# Editing a minibinder against HscB

The target is the Fe-S protein assembly co-chaperone HscB from Phycisphaerae.

Target sequence: MDSPLFCGGCHTLHPAEGLNLFQIFEMAPSFDIDQAELRRRYLRSSRAIHPDHNGDSASAAALSLRTSAKLNEAFRVLSNPLSRAEYLLELAGGESSAADKSVPQDVLTRTLMLREEIEEARLAGDAERLQSAGAEVERLRDEALKVVAELARHLPATDLVRKQLRQKLNAVKYYQKLAESL

Starting binder: QPLSGGEFRRLLKRYLPDQWDNWQKALASMGPSRLDRLYSRFDPEEILREYGSDEDAEDYRRRYR

Predicted complex (target, then binder):
């Protein structure tokens, strides 16, 4: 059987390591993807690499497990719009979150003010203020995700657009961490 | 233990140098009363976990706790 993860003629492991995550599913890199088609391709590939289809030896079982792990990771990354945008930025040559942790100044100001409001509401036992702060965090996160989607649709784009996307992805992370503290 | 404003700014500059200009602007946009509350309530380890990395927070913990 032949696919991006399996050479039916040679059984070499190295071609799989050279594939980007979109290539694993034979899809073009894009922020806008057919999620149902992605899921269909995932299920089809998952069945094809199952040990029952690839022989009974220990080495065939080990290959099936490693390939299955790679397939699951690819599906997880591409199924989520945030991780999909992160990956598309990486493919375009943009910086990772580890290499560039920056956010716009207004994001720092807003998150610091929200952290103070949340702490004050907790100390006062004020559930209504906590709920209002949580709603504001969710609103800011949702707005940032919309901007992420718009910027990611223009990739590979310019260095400026890639920097803006990096900063907005970092902002989403700040808002998510703040929401999780509630 | 809460840090003074000076100590907090030094921590940000040490661990988050690429963000330092934006942090200065953000802190400067706050009034003195709000800053005093922030400094008295912020845990440096939590700030480094949120705005930096788990590694930064663990390094701070080892050096200063």
């Amino acid at each position: 059987m032949d696919s991006p993860l399996f050479c039916g003629g040679c059984h070499t492991l190295h071609p799989a390591e050279g594939l980007n995550l979109f290539q694993i599913f034979e899809m073009a890199p894009s922020f806008d993807i057919d999620q149902a088609e992605l899921r269909r391709r995932y299920l089809r590939s998952s069945r094809a690499i199952h040990p029952d289809h690839n022989g009974d030896s220990a080495s065939a079982a080990a290959l099936s497990l490693r390939t299955s792990a790679k397939l699951n990771e690819a599906f997880r990354v591409l199924s989520n719009p945030l991780s999909r945008a992160e990956y598309l930025l990486e493919l375009a040559g943009g910086e990772s979150s580890a290499a560039d942790k920056s956010v716009p100044q207004d994001v720092l100001t807003r998150t610091l003010m929200l952290r103070e409001e949340i702490e004050e509401a907790r100390l006062a036992g004020d559930a209504e203020r906590l709920q209002s702060a949580g709603a504001e965090v969710e609103r800011l996160r949702d707005e940032a995700l919309k901007v992420v989607a718009e910027l990611a649709r223009h990739l590979p784009a310019t260095d400026l657009v890639r920097k803006q996307l990096r900063q907005k992805l970092n902002a989403v992370k700040y808002y998510q961490k703040l929401a999780e503290s509630l | 233990q809460p840090l003074s404003g000076g100590e907090f700014r030094r921590l940000l500059k040490r661990y988050l140098p690429d963000q330092w200009d934006n942090w200065q602007k953000a802190l400067a946009s706050m009034g003195p009363s709000r800053l005093d509350r922030l400094y008295s309530r912020f845990d440096p380890e939590e700030i480094l976990r949120e705005y930096g990395s788990d590694e930064d927070a663990e390094d701070y913990r080892r050096r200063y706790r």

Every structure and binding outcome here is computed, not measured.

## Helix 3

Which way does affinity move with isoleucine in place of both Leu38 and Arg41 in the binder?

Prediction: Upward, so this mutant becomes the reference, the design that later edits build on. Arg41 gives up a salt bridge to target Glu120, and Ile41 packs against Glu116 and Glu119, whose carbon stems may suit a nonpolar partner. Position 38 loses a faint touch on Leu112. (Residues numbered above 100 are the target's; the rest are the binder's.)

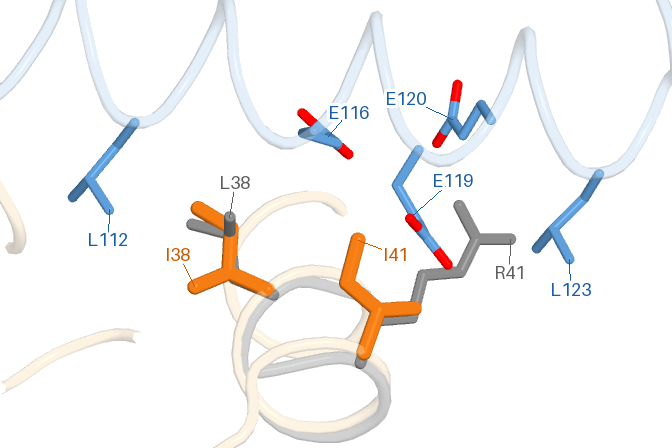
Isoleucines at 38 and 41 near Leu112, Glu116 and Glu119, with old side chains gray, new ones orange and target residues blue. The close-ups each come from a single predicted structure, whose polar contacts are dashed; a bond that most other predictions lack is treated as absent in the text.

## Helix 2 and its neighbors

Does binding improve with tryptophan in place of Gln19, histidine in place of Asn22, lysine in place of Arg37 and aspartate in place of Glu46?

Prediction: No, it regresses sharply, and no reliable complex emerges. The original residues hydrogen-bond to Tyr174 and the Val103 backbone, and form salt bridges with Glu116, Glu120 and Arg115. Such bonds depend on reach as well as charge.

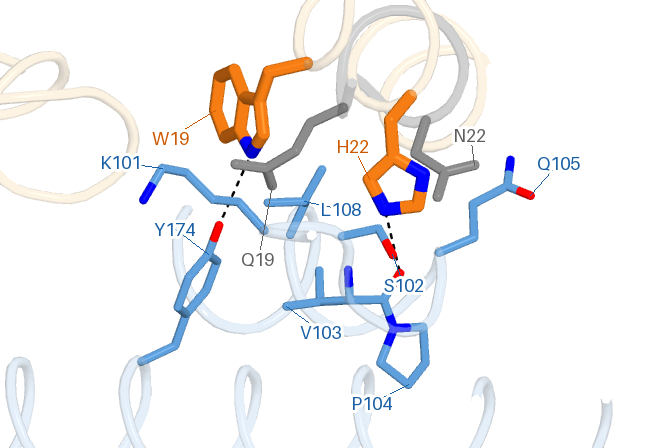
Trp19 and His22 near Lys101, Val103 and Tyr174.

Is the binder weaker with histidine in place of Leu27 and alanine in place of Arg34?

Prediction: Yes, much weaker, with its placement uncertain. Leu27 only grazes Leu112, but Arg34 lies against Met113 and pairs with Glu116, which alanine cannot do.

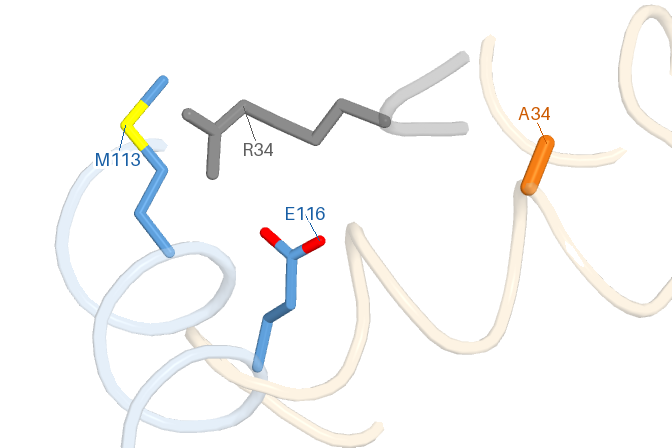
Ala34 near Met113 and Glu116, overlaid on the reference pose.

How would binding shift with glutamate in place of Gln19 and methionine in place of Lys25?

Prediction: It would likely weaken greatly. Glu19 keeps Lys101 and Tyr174 but loses Ser102, while Met25 still meets Gln105. Farther off, the Glu46–Arg115 salt bridge and Arg49's backbone bond to Lys177 disappear, suggesting a shifted fit.

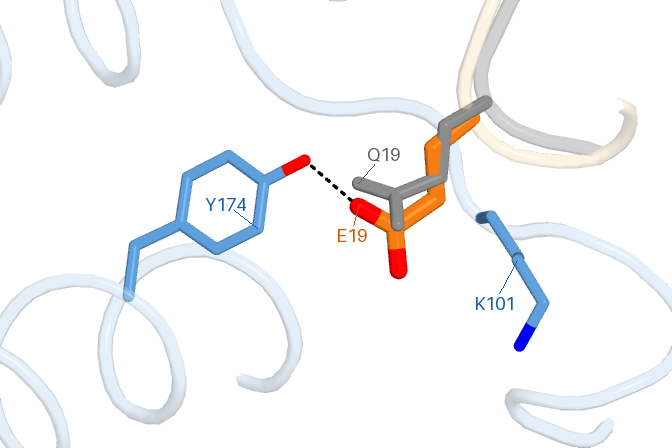
Glu19 near Lys101 and Tyr174, with the old binder overlaid on the new pose.

Where does affinity go with arginine in place of both Trp23 and Lys25, aspartate in place of Glu46 and valine in place of Ile47?

Prediction: Steeply downward, without a convincing pose. Trp23 covers Leu108 and Leu112, an oily patch that probably suits arginine poorly. The other edits alter side chains facing Gln105 and Arg115.

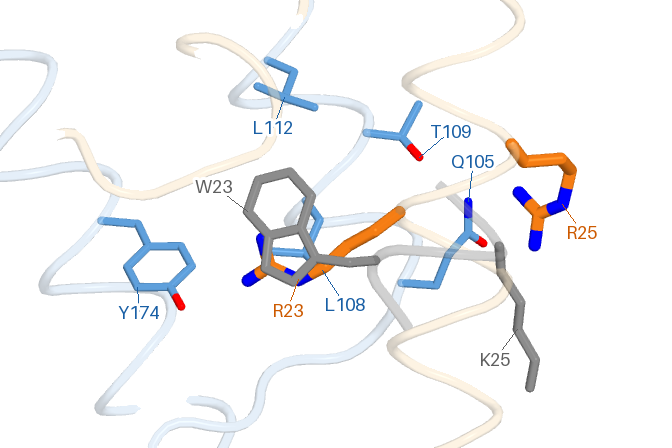
Arg23 and Arg25 near Gln105, Leu108 and Leu112, overlaid on the reference pose.

## Around Tyr51 and Arg34

Is binding better with aspartate in place of Phe42 and leucine in place of Tyr51?

Prediction: No, far worse, and the complex is unresolved. Phe42 rests on Leu112 and Arg115. Tyr51 spans Leu108, Thr111, Leu112, Arg115 and Tyr174, and hydrogen-bonds to Thr111. Leucine lacks its ring and hydroxyl, while aspartate brings charge to a nonpolar contact.

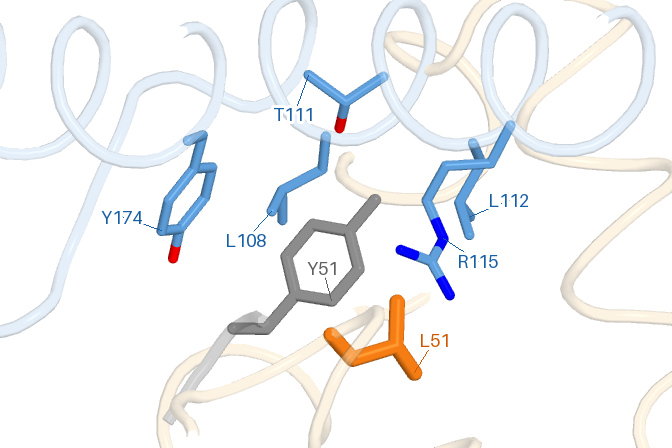
Leu51 near Leu108, Thr111 and Tyr174, overlaid on the reference pose.

Does binding weaken with alanine in place of Arg34 and asparagine in place of Ser53?

Prediction: Yes, greatly. Ala34 holds neither Met113 nor Glu116, and Tyr51 slips off Arg115. Position 53 brushes Lys101 either way, so losing the arginine is the likelier cause.

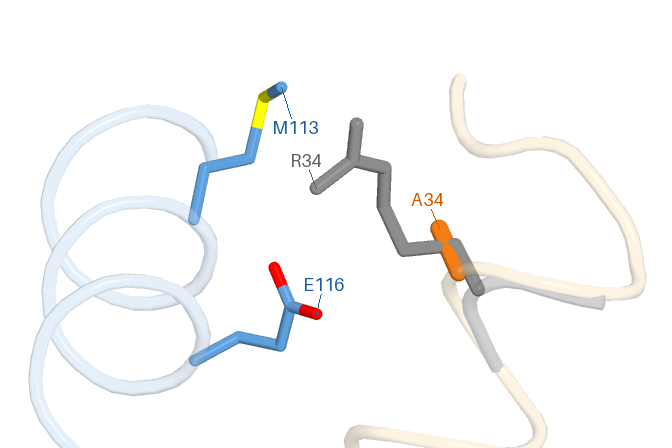
Ala34 near Met113 and Glu116.

What happens with serine in place of Asn22, phenylalanine in place of Leu27, leucine in place of Met30 and asparagine in place of Tyr51?

Prediction: Binding probably falls a long way. Asn51 hydrogen-bonds to Tyr174 but loses tyrosine's broad packing, and Ser22 drops the bond to Val103. Positions 27 and 30 keep their partners, which points toward the other two edits.

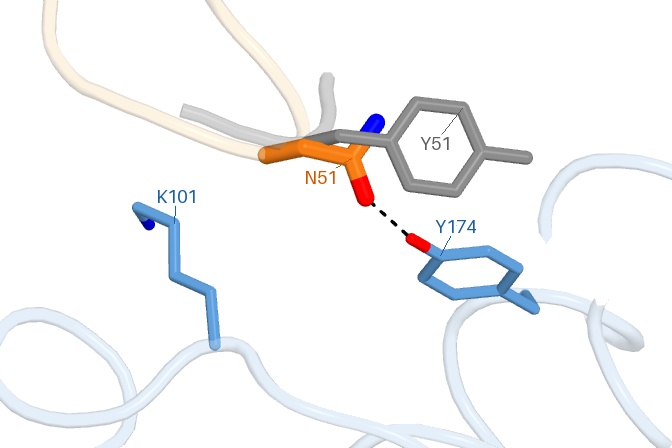
Asn51 near Lys101 and Tyr174, with the old binder overlaid on the new pose.

## Where helix 2 turns into helix 3

Which way does affinity move with isoleucine in place of Met30?

Prediction: Upward, and this mutant is the new reference. Both side chains sit in the loop against Thr109, Leu112 and Met113, but the stiffer, branched isoleucine may seat the helices better. Ser29 gains a hydrogen bond to Thr109, and Ile38 now packs against Leu112 and Glu116.

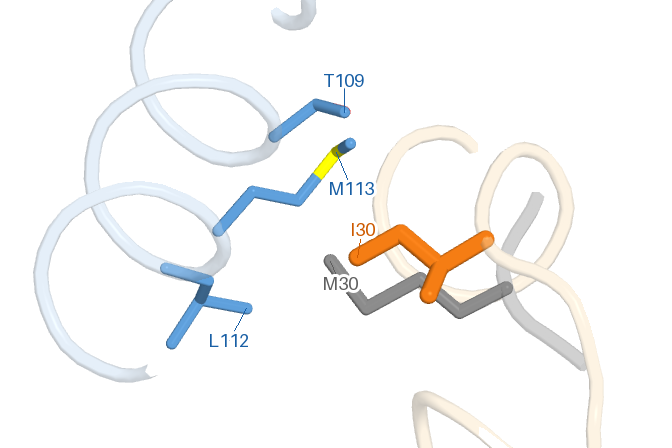
Ile30 near Thr109, Leu112 and Met113.

Does binding improve with leucine in place of Ala26 and lysine in place of Arg37?

Prediction: No, it regresses badly. Leu26 reaches Leu112 but loses the backbone hydrogen bond to Thr109, and the Ser29–Thr109 and Asn22–Val103 bonds go too, as though its bulk displaces helix 2. Lys37 pairs with Glu120 alone, where arginine also reaches Glu116.

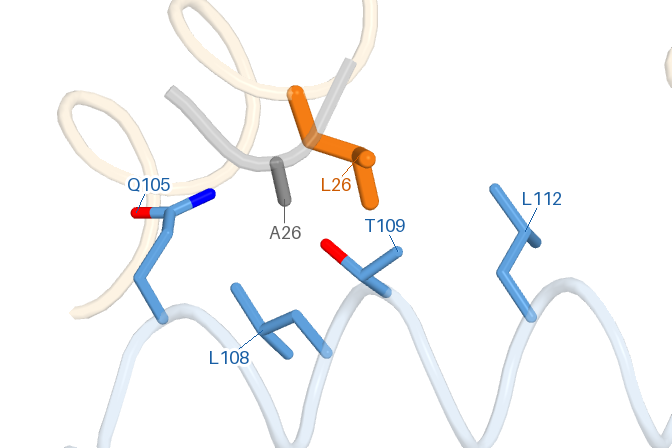
Leu26 near Leu108, Thr109 and Leu112.

Is the binder weaker with methionine in place of Ala26 and tyrosine in place of Arg37?

Prediction: Yes, far weaker, with no dependable pose. Methionine may crowd the spot where alanine meets Leu108 and Thr109, and tyrosine cannot form salt bridges with the glutamates.

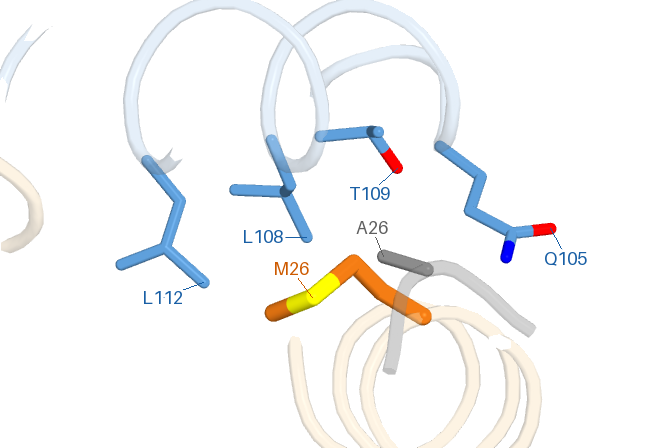
Met26 near Leu108, Thr109 and Leu112.

How would binding shift with glutamate in place of Ser33?

Prediction: Probably very little, so the reference stands. Neither side chain makes lasting contact with the target from this spot on helix 3.

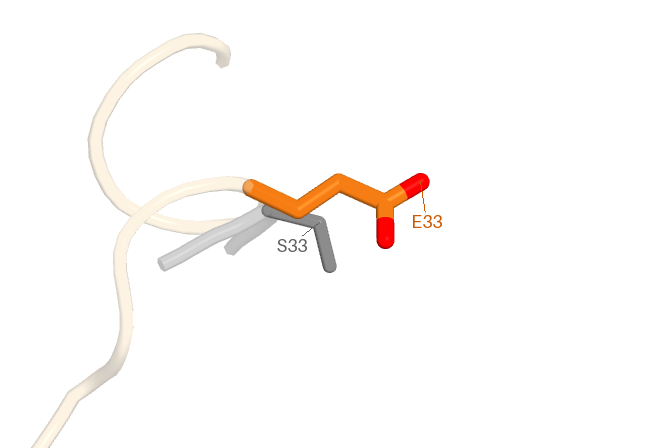
Glu33, with no target residue close enough to draw.

## Across helices 2, 3 and 4

Where does affinity go with glutamine in place of Ala26, methionine in place of Ile38, lysine in place of Glu50 and aspartate in place of Tyr51?

Prediction: Far downward, with no trustworthy complex. Lysine puts a like charge where Glu50 pairs with Arg115, and aspartate removes the ring from Leu108 and Tyr174. Packing positions 26 and 38 change too, so blame cannot be assigned.

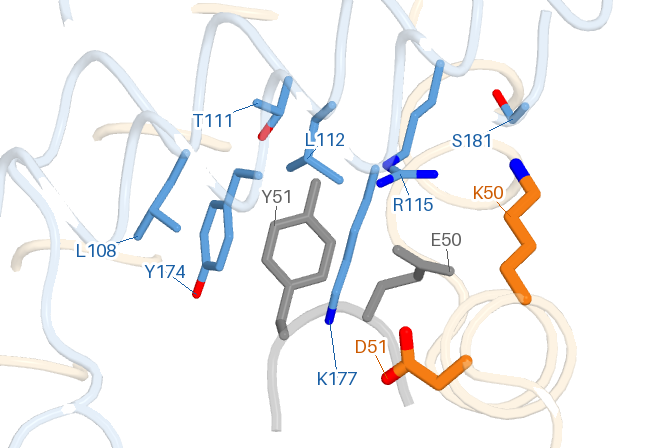
Lys50 and Asp51 near Leu108, Arg115 and Tyr174, overlaid on the reference pose.

Is binding better with aspartate in place of Arg34 and phenylalanine in place of Ile38?

Prediction: No, much worse. Asp34 still touches Met113, but the salt bridge to Glu116 becomes a likely repulsion. Phe38 keeps Leu112 and loses Glu116, while Phe42 leaves Leu112, perhaps crowded out.

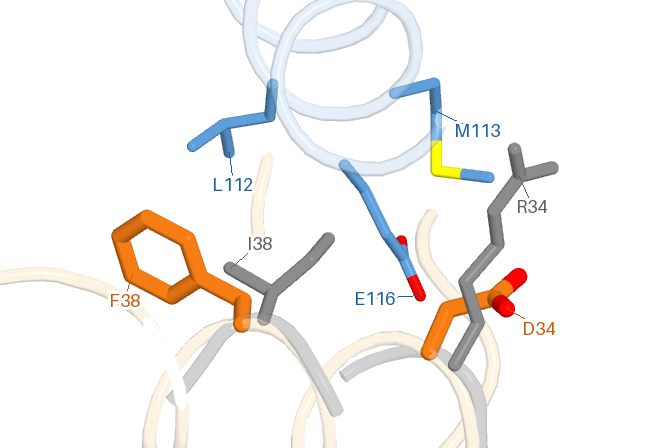
Asp34 and Phe38 near Leu112, Met113 and Glu116.

Does binding weaken with serine in place of Gln19, arginine in place of Lys25, leucine in place of Ile38 and arginine in place of Ile41?

Prediction: Yes, it weakens. Ser19 only skims Ser102, and Arg41 trades packing on Glu116 and Glu119 for glancing contacts without a salt bridge. Arg25 and Leu38 keep the same partners. This fits a preference for isoleucine at 41 without isolating it.

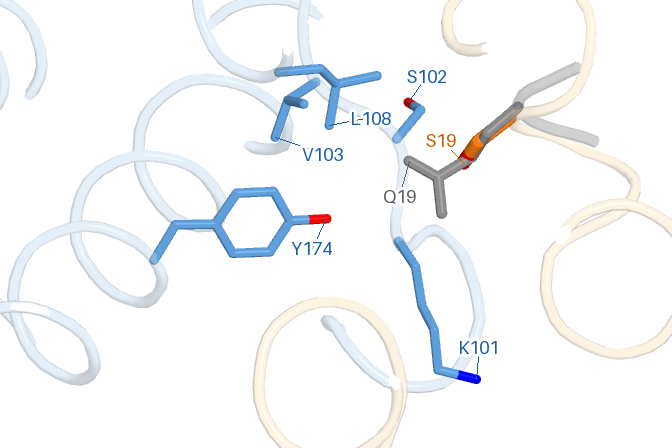
Ser19 near Lys101, Ser102 and Tyr174.

What happens with glutamate in place of Gln19, leucine in place of Ala26, arginine in place of Leu27 and lysine in place of Ile38?

Prediction: Binding likely weakens severely, and no clear pose remains. Positions 27 and 38 bring charges toward the nonpolar Leu112, position 26 again gains bulk, and Gln19's contact with Ser102 is put at risk.

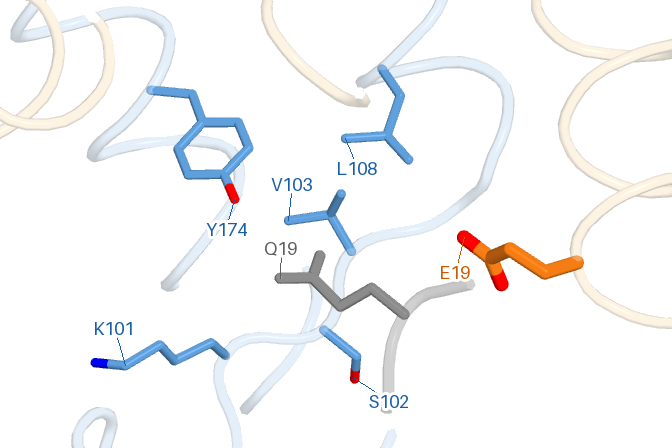
Glu19 near Lys101, Ser102 and Tyr174, overlaid on the reference pose.

Which way does affinity move with histidine in place of Lys25 and isoleucine in place of Gly52?

Prediction: Sharply downward. His25 still meets Gln105, and position 52 stays clear of the target, so direct contacts explain little. Phe42 and Tyr51 both leave Leu112, however; perhaps the end of helix 4 needs glycine's backbone freedom.

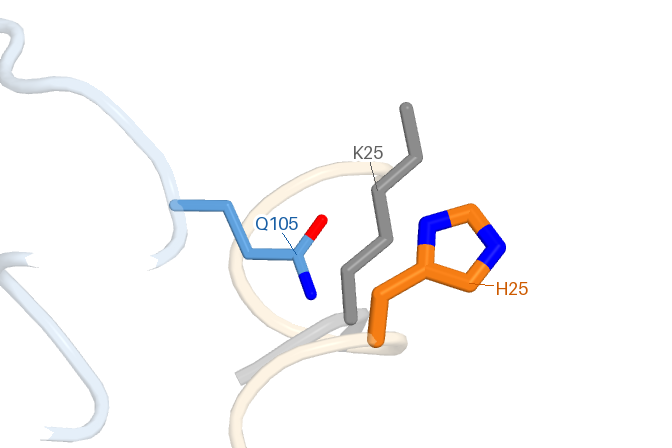
His25 near Gln105.

Does binding improve with serine in place of Gln1, glutamate in place of Asn22, alanine in place of Ser40 and leucine in place of Phe42?

Prediction: Yes, and this mutant becomes the reference. Position 22 moves its hydrogen bond from the backbone of Val103 to that of Gln105. Leu42 keeps Leu112 and releases Arg115, which Ile41 picks up, while Tyr51 leaves Leu112. Positions 1 and 40 make no steady contact, and no single edit can take the credit.

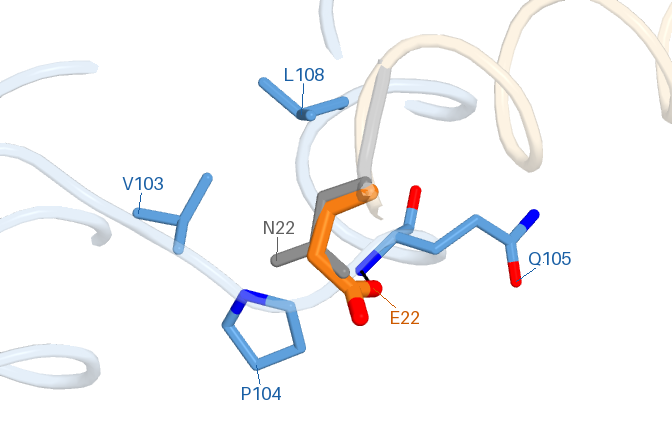
Glu22 near Val103, Pro104 and Gln105.

## What HscB wants from a binder

That last mutant is the best overall, with a confidently modelled interface and far better predicted binding than the start. It carries Ser1, Glu22, Ile30, Ile38, Ala40, Ile41 and Leu42.

Final binder: SPLSGGEFRRLLKRYLPDQWDEWQKALASIGPSRLDRIYAILDPEEILREYGSDEDAEDYRRRYR

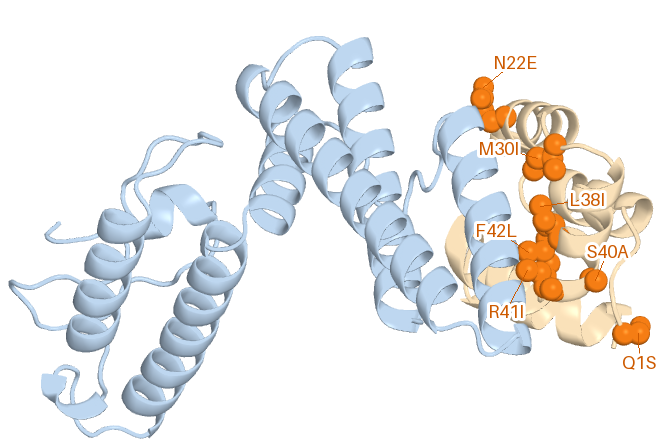
The final complex, with the target pale blue, the binder pale orange and side chains that differ from the start as orange spheres.

The predictions favor nonpolar cover for the target's Leu108, Leu112 and Met113, supplied by binder Trp23, Ile30, Ile38 and Leu42, with Tyr51's ring against Leu108 and Tyr174. They favor a small Ala26 beside Thr109, and isoleucine at 41 against Arg115, Glu116 and Glu119. Only Ile30's benefit is shown by a lone edit.

Around that core, they favor arginines at 34 and 37 for Glu116 and Glu120, and Glu50 for Arg115. Along helix 2, Gln19 meets Ser102, Glu22 and Lys25 meet Gln105, and Ser29 hydrogen-bonds to Gln105 and Thr109.

They argue against charges on the leucine patch, bulk at 26, losing either arginine or Tyr51, and placing like charges opposite Glu116 or Arg115. Replacing Gly52 also looks risky, whereas position 33 tolerates glutamate.